Client: The target is the medium/long-chain acyl-CoA thioesterase YigI. Every structure and every outcome we discuss is computed, not measured, so all conclusions about binding rest on predictions.
Target sequence: MSPSHSSNTSITSNTGNADPASGAAIEFEPEFVTGLKKVFEEMVVFNKVLGLRITQINSAEVRGRIDMKPSLVGHFSFNRIHGGVISAGLDAMGGLAVMAAIGARHMDETPLQRLQRFAKLGTIDLRVDYLRPGIGEYFELRAEVMRLGSRVASTRMEFWGADGKLLSTGAGAYIVS
Starting binder sequence: DVVDVDDDGGRRRTRRRLNRFEYQFLLELLRASKDDGAFADVIVTVPSVDDDGDVIADVDEPR

Structure prediction before any mutation:
Amino acid sequence: MSPSHSSNTSITSNTGNADPASGAAIEFEPEFVTGLKKVFEEMVVFNKVLGLRITQINSAEVRGRIDMKPSLVGHFSFNRIHGGVISAGLDAMGGLAVMAAIGARHMDETPLQRLQRFAKLGTIDLRVDYLRPGIGEYFELRAEVMRLGSRVASTRMEFWGADGKLLSTGAGAYIVS
Amino acid sequence: DVVDVDDDGGRRRTRRRLNRFEYQFLLELLRASKDDGAFADVIVTVPSVDDDGDVIADVDEPR
């Protein structure tokens, strides 16, 4: 294993059973992206209550946004976002990350067939650490799959303030079959 | 999943076995999509329900 100035760097296993986030992100069809947005922004009605908007979908990472509004306040004295809103937002983003990772493994299927796999998705564990107060005009959410198994996927999620500070972290587990 | 050969180059019709949750999801997605074009021309025809309650449906969609 000899380094070379220009050429012999060969990257990386992408064998499909290890780490869906280790390679280049897959570009999905507009129909699949639109379908995931419909599912997670509209059809899951509670996410609509949260005001969750999906801002990025690829196989490596998904991103979303929640604008602060009075109905999301947890501690009325501090205008802080409710910890339950954080938890629900991170759970939704974890599920979305799993759907994107599953989609990347099934590019031989139509967008509709890949979306239909949502019927098998369910949260089985969620852990959230609340690190800083959720104060601000909006929040950014991020999620990625850590491992996509045949029956269970594991995820990590982050909840960020408009000032660029990490407010909460999450870890999730989802049944996928 | 059985694939029908009714493919005219722009459309694909397949016969699918769906449990009731899968079938309901499909219908909800189509309802949420009827006005915006993403899945507006997907047609679902339900030919039967088997003894286990699974739906056997034909799904006609753009390729």
The first candidate changes two residues on the binder's helix 1, F21Y and S33L. Classify the pair's effect on binding as increased, decreased or unchanged.

Consultant: Increased, by prediction, so both swaps are carried forward into the current lead. Binder F21 only grazes target A119, while Y21 settles against it. S33 rests on target K38; L33 reaches both K38 and G35. The whole pose also shifts. Binder R12 now hydrogen-bonds to the backbone of target D108, and L29 and L30 reach L112, while R16 loses Q113 and F25 loses V39 and L115. A larger, greasier residue at 33 probably covers more surface, but the two swaps arrive together and neither can take the credit alone.

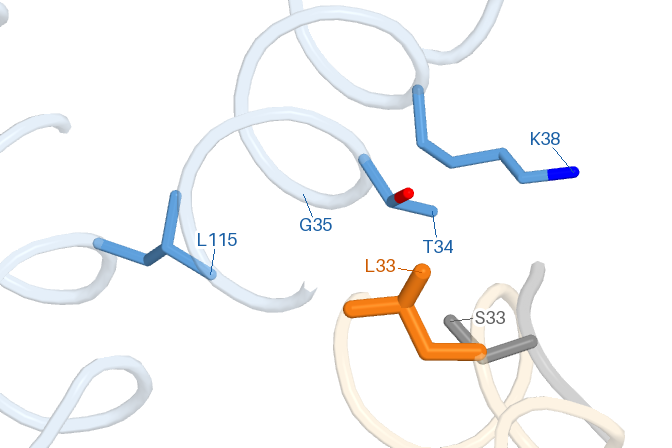
The S33L swap near target T34, G35, K38 and L115, with the old side chain in gray, the new one in orange and the target's residues in blue. Each close-up shows one of several predicted models, with close polar atoms joined by dashes; the text counts only contacts that most of the models share.

Client: Next is D7V, in a binder loop. What does it do to binding?

Consultant: It is predicted to enhance binding, and V7 joins the current lead. The contacts don't say why. Neither D7 nor V7 has a steady contact with the target, so the swap trades a negative charge for a small greasy side chain away from the modelled interface. Any benefit must be indirect, and the model doesn't show its route.

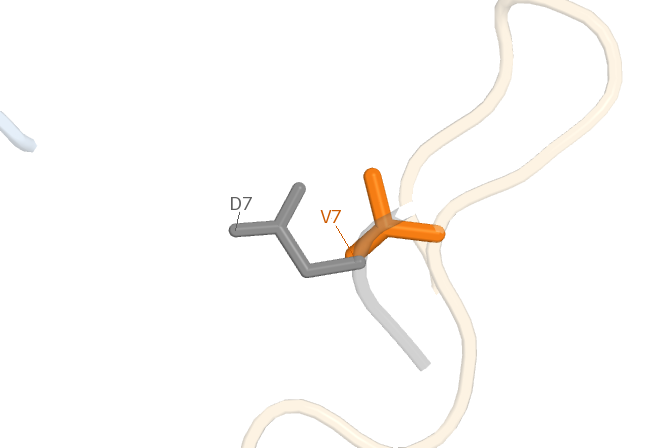
The D7V swap, with no target residue close enough to be drawn.

Client: R16Q sits on the binder's strand 1. Would one anticipate this candidate to bind less well than the current lead?

Consultant: No, better binding is predicted, and Q16 is kept. In the current lead, R16 only brushes target Q113 and Q116. Q16 forms a hydrogen bond with Q116, and binder L26 now touches Q116 as well. The price is the hydrogen bond from the backbone of binder E22 to that same Q116. A likely reason is that a neutral amide side chain pairs well with another amide, where the arginine makes no firm contact.

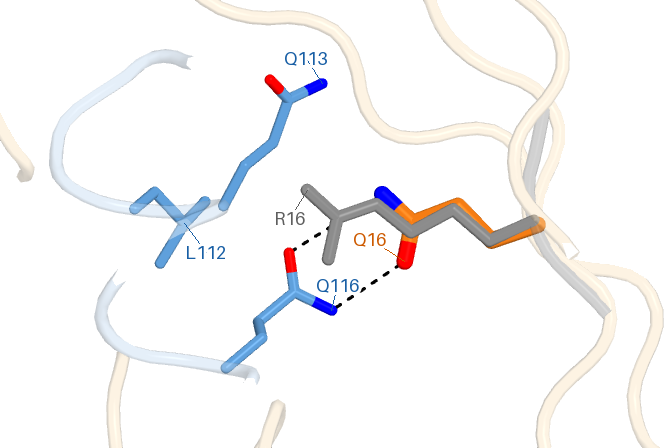
The R16Q swap near target L112, Q113 and Q116.

Client: L26H is on helix 1. How would it change the interaction with the target?

Consultant: It is predicted to weaken it, by a large margin, so L26 stays. In the current lead, L26 lies against target L112 and Q116. The model can't place H26 against the target with any confidence. Histidine is more polar than leucine, which probably makes it a poor partner for the greasy L112.

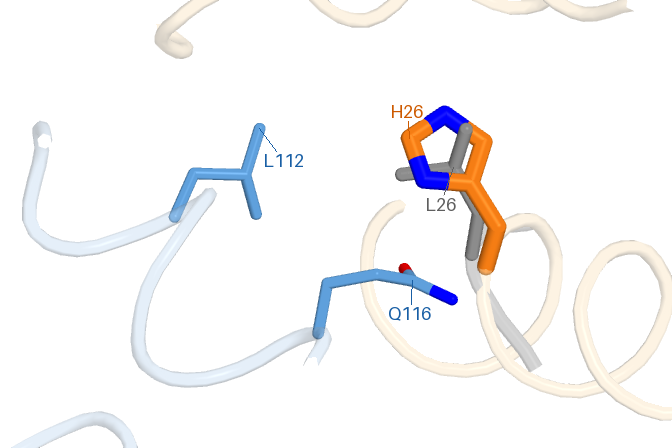
The L26H swap near target L112 and Q116.

Client: L33T returns to a helix 1 position changed earlier. Does it sacrifice binding strength?

Consultant: No, predicted strength is about the same as the current lead's, and L33 stays in place. L33 touches target G35 and K38; T33 keeps only K38. Binder A32 also loses K38, while E22 gains A119, F25 gains V39 and E28 gains M43. These gains may offset the losses. Whatever the reason, the model doesn't insist on leucine here.

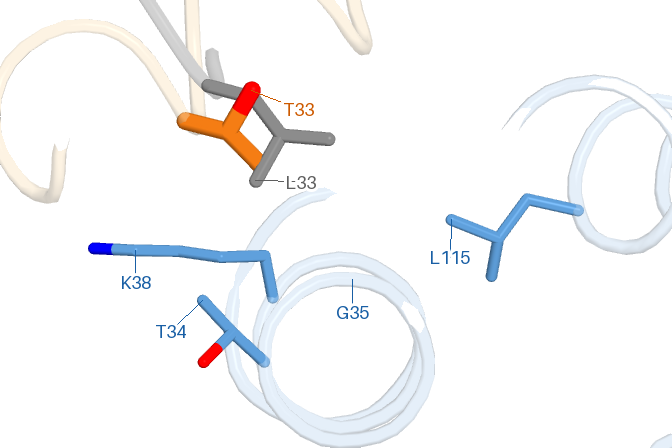
The L33T swap near target T34, G35, K38 and L115.

Client: R12K is on strand 1, next to the target's loop. Would it help or hurt the interaction?

Consultant: Neither, really: predicted binding is about level with the current lead, which keeps R12. Both the arginine and the lysine lie against target T110. Each is long and positively charged, which probably explains why one can stand in for the other.

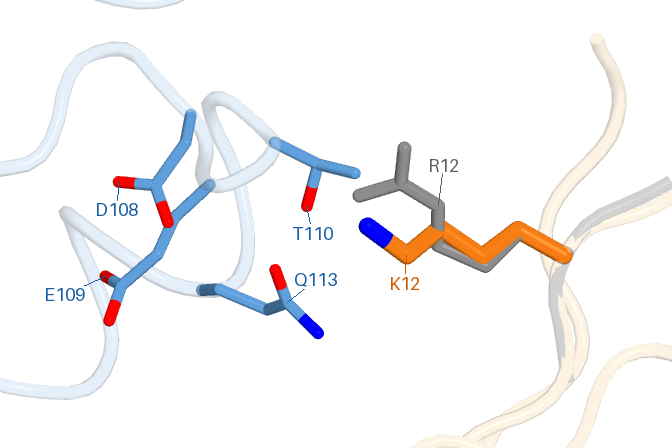
The R12K swap near target D108, E109, T110 and Q113.

Client: E61L is on strand 4. Classify its effect as increased, decreased or unchanged.

Consultant: Decreased, and far so, by prediction; E61 stays. E61 hydrogen-bonds to target T110 and also touches T110 and L112. L61 still rests on T110 but loses both the hydrogen bond and the contact with L112. Leucine has no polar group in its side chain to replace that bond, which is the likely reason for the drop.

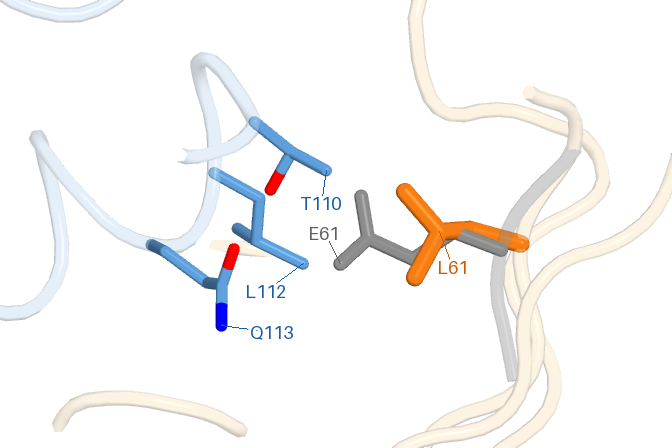
The E61L swap near target T110, L112 and Q113.

Client: The next candidate pairs L30F on helix 1 with F39W in the loop that follows. What does the pair do to binding?

Consultant: It is predicted to impair binding badly, and the current lead keeps L30 and F39. L30 touches target L112, and F30 has no steady contact at all. W39 looks good on paper: it keeps F39's contacts with target E31, P111, L112 and L115, and adds hydrogen bonds to T34 and to the backbone of E31. Elsewhere, binder E22 loses its salt bridge with K120, and V42 loses L112. Those losses may outweigh the gains, but the pair can't show which swap does the damage.

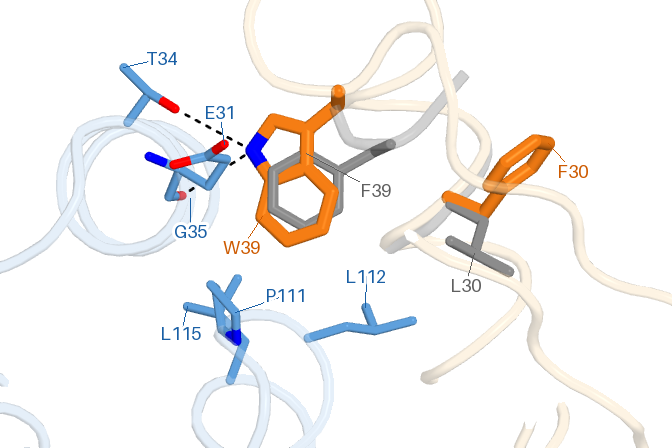
The L30F and F39W swaps near target E31, T34, G35, P111, L112 and L115.

Client: E61K puts a lysine at that strand 4 position. Would one anticipate weaker binding than the current lead's?

Consultant: Yes, far weaker binding is predicted, so E61 remains. The glutamate's hydrogen bond to target T110 and its contacts with T110 and L112 all disappear, and K61 finds no steady partner. Binder A38 also loses target E31. The swap reverses the charge, and it probably fails because lysine cannot take over the glutamate's role beside T110.

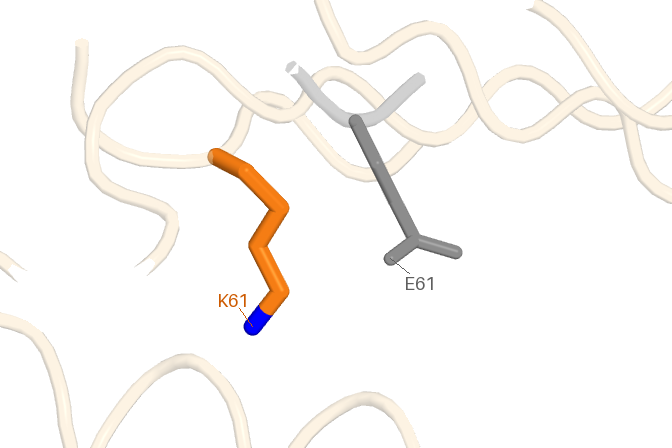
The E61K swap, with the earlier binder laid onto the new pose and no target residue close enough to be drawn.

Client: Now Q16E on strand 1 together with L30A on helix 1. How would they change the interaction?

Consultant: They are predicted to weaken it greatly, and neither is kept. Q16 gives up its hydrogen bond with target Q116, and E16 merely grazes that residue. L30 gives up L112, which A30 is probably too short to reach. Binder L26 also loses L112, L33 loses G35 and A38 loses E31, while D36 gains a contact with K38. The two swaps can't be separated here.

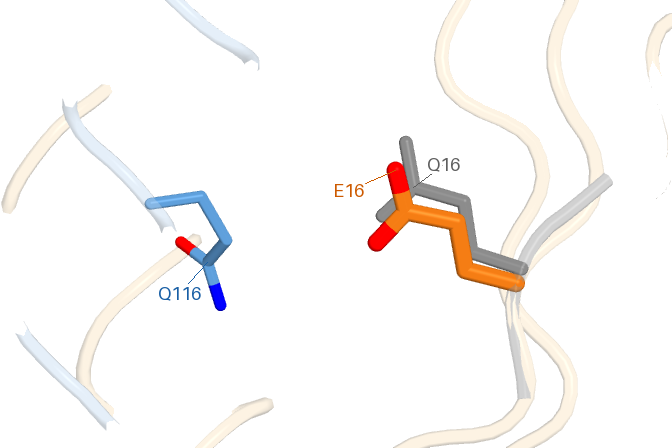
The Q16E swap near target Q116.

Client: L26A tries a smaller side chain on helix 1. Does it sacrifice binding strength?

Consultant: Yes, a great deal of it, by prediction; L26 stays. The leucine's contacts with target L112 and Q116 give way to an alanine the model can't place with confidence. Alanine is greasy but small, so it probably leaves much of that surface uncovered. Since L26H also falls far short, this spot seems to need both bulk and greasiness.

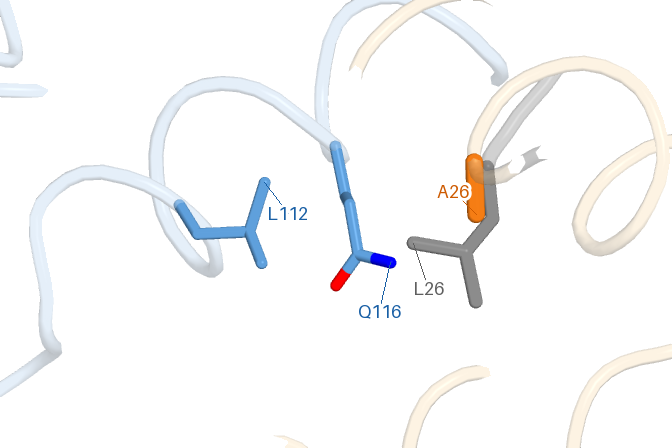
The L26A swap near target L112 and Q116.

Client: E22I and F25H come together, both on helix 1. Would they help or hurt?

Consultant: Hurt, severely, by prediction, and the current lead is unchanged. E22 forms a salt bridge with target K120, which an uncharged isoleucine cannot make. F25 covers M43, Q116, F118 and A119, and histidine is a smaller, more polar ring. Neither new side chain is placed with confidence. Both losses plausibly matter, but the pair doesn't reveal their shares.

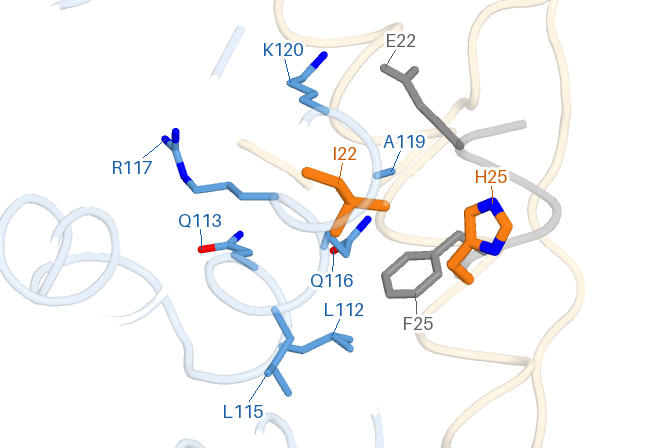
The E22I and F25H swaps laid onto the earlier design's pose, near target L112, Q113, L115, Q116, R117, A119 and K120.

Client: L29F enlarges a greasy residue on helix 1. Classify its effect as increased, decreased or unchanged.

Consultant: Decreased, again by a wide margin in the prediction, so L29 stays. Oddly, F29 touches more of the target than L29 does: it keeps M43, L112 and L115 and adds G35 and V39. Its neighbours pay, though. Binder F25 loses M43, L33 loses G35 and A38 loses E31, with only E22 gaining A119. The bulkier ring probably crowds residues that already fit.

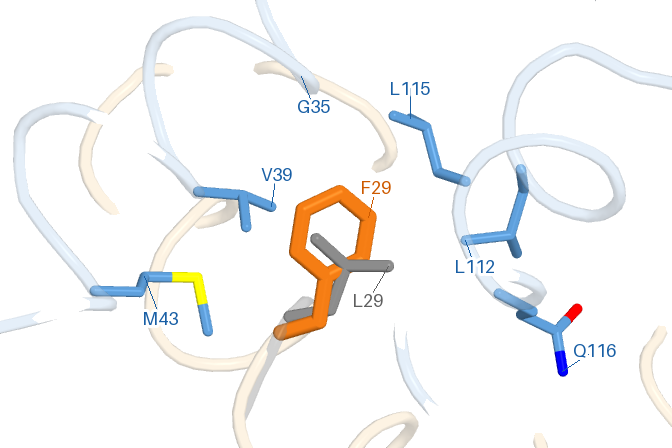
The L29F swap near target G35, V39, M43, L112, L115 and Q116.

Client: A38V and A40T both sit in the loop after helix 1. What do they do to binding?

Consultant: Together they are predicted to enhance it, and both enter the current lead. A38 touches target E31; V38 touches E31 and T34. Neither A40 nor T40 has a steady contact. Binder F25 also gains V39 and L33 gains T34, while L29 loses L112. Valine's extra size probably helps it reach T34, though the pair doesn't prove that V38 brings the benefit.

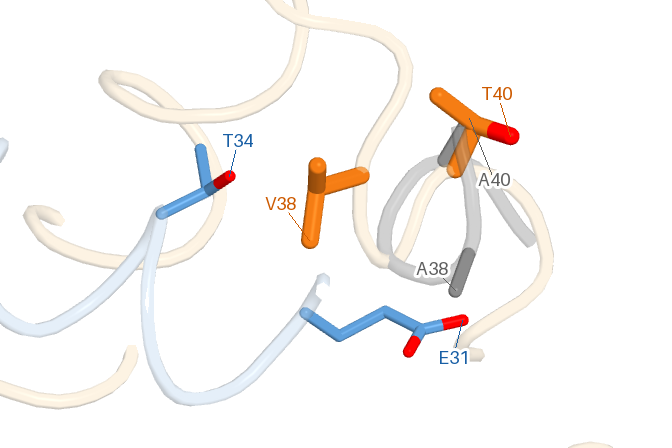
The A38V and A40T swaps near target E31 and T34.

Client: D36Q, at the end of helix 1, comes with E61K. Would one anticipate this candidate to bind less well than the current lead?

Consultant: Yes, far weaker binding is predicted, and neither swap is kept. D36 has a salt bridge with target K38 and also touches T34. Q36 still touches both residues, but it has no charge to offer the lysine. K61 again loses everything E61 holds at T110 and L112. Because E61K alone is already predicted to be far worse, this result says little about D36Q.

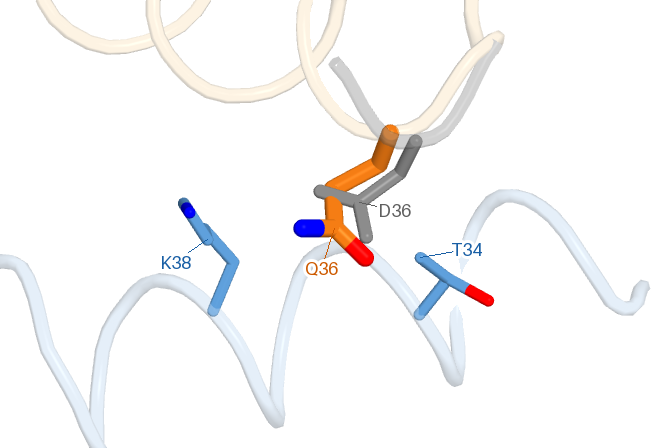
The D36Q swap near target T34 and K38.

Client: E28P on helix 1 is paired with E61L. How would they change the interaction?

Consultant: They are predicted to weaken it substantially, so the current lead stands. E28 only skims target M43, while E61 holds T110 and L112. Neither replacement is placed with confidence. Proline tends to disrupt helices, which may add to the harm, but E61L alone also falls far short, so E28P's share is unknown.

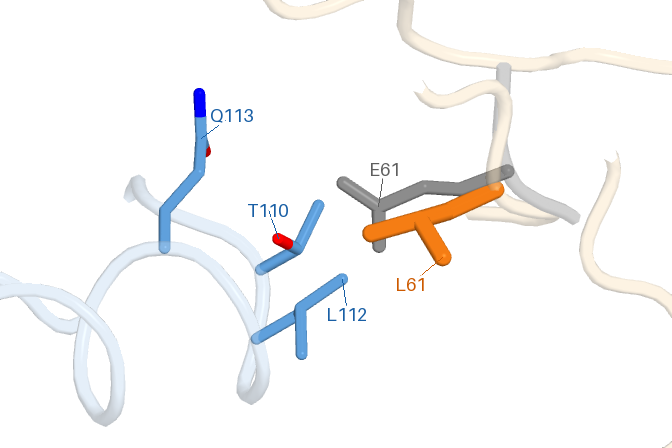
The E61L swap near target T110, L112 and Q113.

Client: I43T on strand 2 and V55I on strand 4 make up the next candidate. Do they sacrifice binding strength?

Consultant: No, predicted strength is preserved, at about the current lead's level, and the swaps are not adopted. None of the four side chains, old or new, has a steady contact with the target, which fits the flat result.

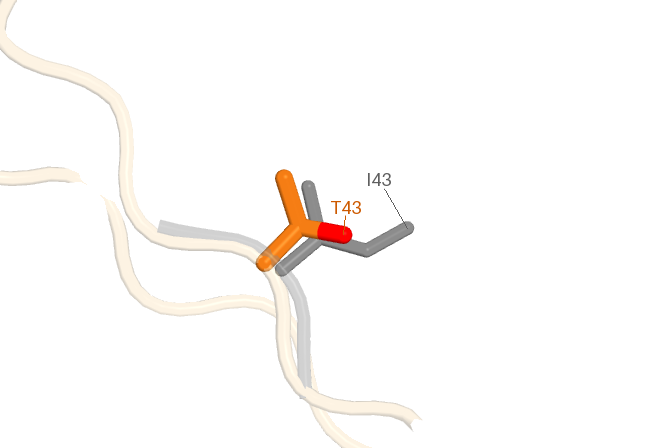
The I43T swap, with no target residue close enough to be drawn.

Client: That is the last candidate. Which design finishes best, and what does it teach about this target?

Consultant: The best is the current lead, which carries F21Y, S33L, D7V, R16Q, A38V and A40T. It is predicted to bind far better than the starting design.
Final binder sequence: DVVDVDVDGGRRRTRQRLNRYEYQFLLELLRALKDDGVFTDVIVTVPSVDDDGDVIADVDEPR

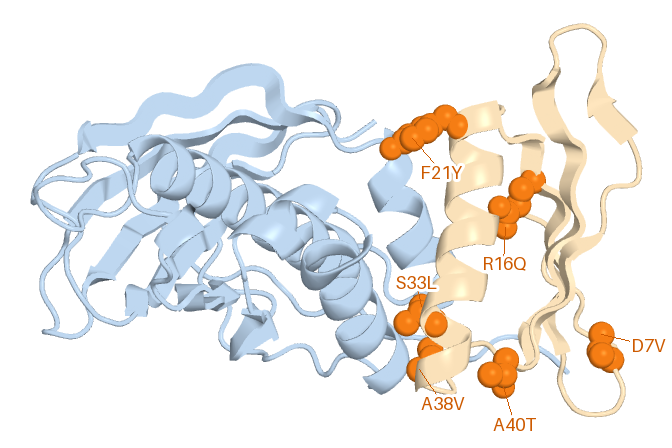
The whole final complex, with the target in pale blue, the binder in pale orange and the side chains that differ from the start as orange spheres.

Client: So what does this target want from a binder?

Consultant: The predictions favor a greasy helix face with polar contacts around it. L26 is the clearest case: it needs a leucine-sized greasy side chain against target L112 and Q116, since both histidine and alanine fail there. L29 also favors leucine, because phenylalanine appears too bulky. F25, L30 and F39 add greasy contacts, but their swaps were only tried in pairs, so keeping them is the cautious choice, not a proven need.

E61 is the firmest polar position. Its glutamate bonds to target T110, and neither leucine nor lysine replaces it. Q16 suits target Q116 better than arginine does; glutamate there is doubtful, having been tried only alongside L30A. Acidic E22 and D36 face target lysines K120 and K38, so keeping their charge is sensible, though no swap isolates either one.

Some positions are forgiving: 12 accepts arginine or lysine, and 33 accepts leucine or threonine. A valine at 38 looks favorable, with its share unproven. The predictions advise against shrinking or polarizing L26, enlarging L29 or replacing E61. They also warn against judging by contacts alone: L29F gains contacts and still falls far behind, while D7V touches nothing and improves the prediction.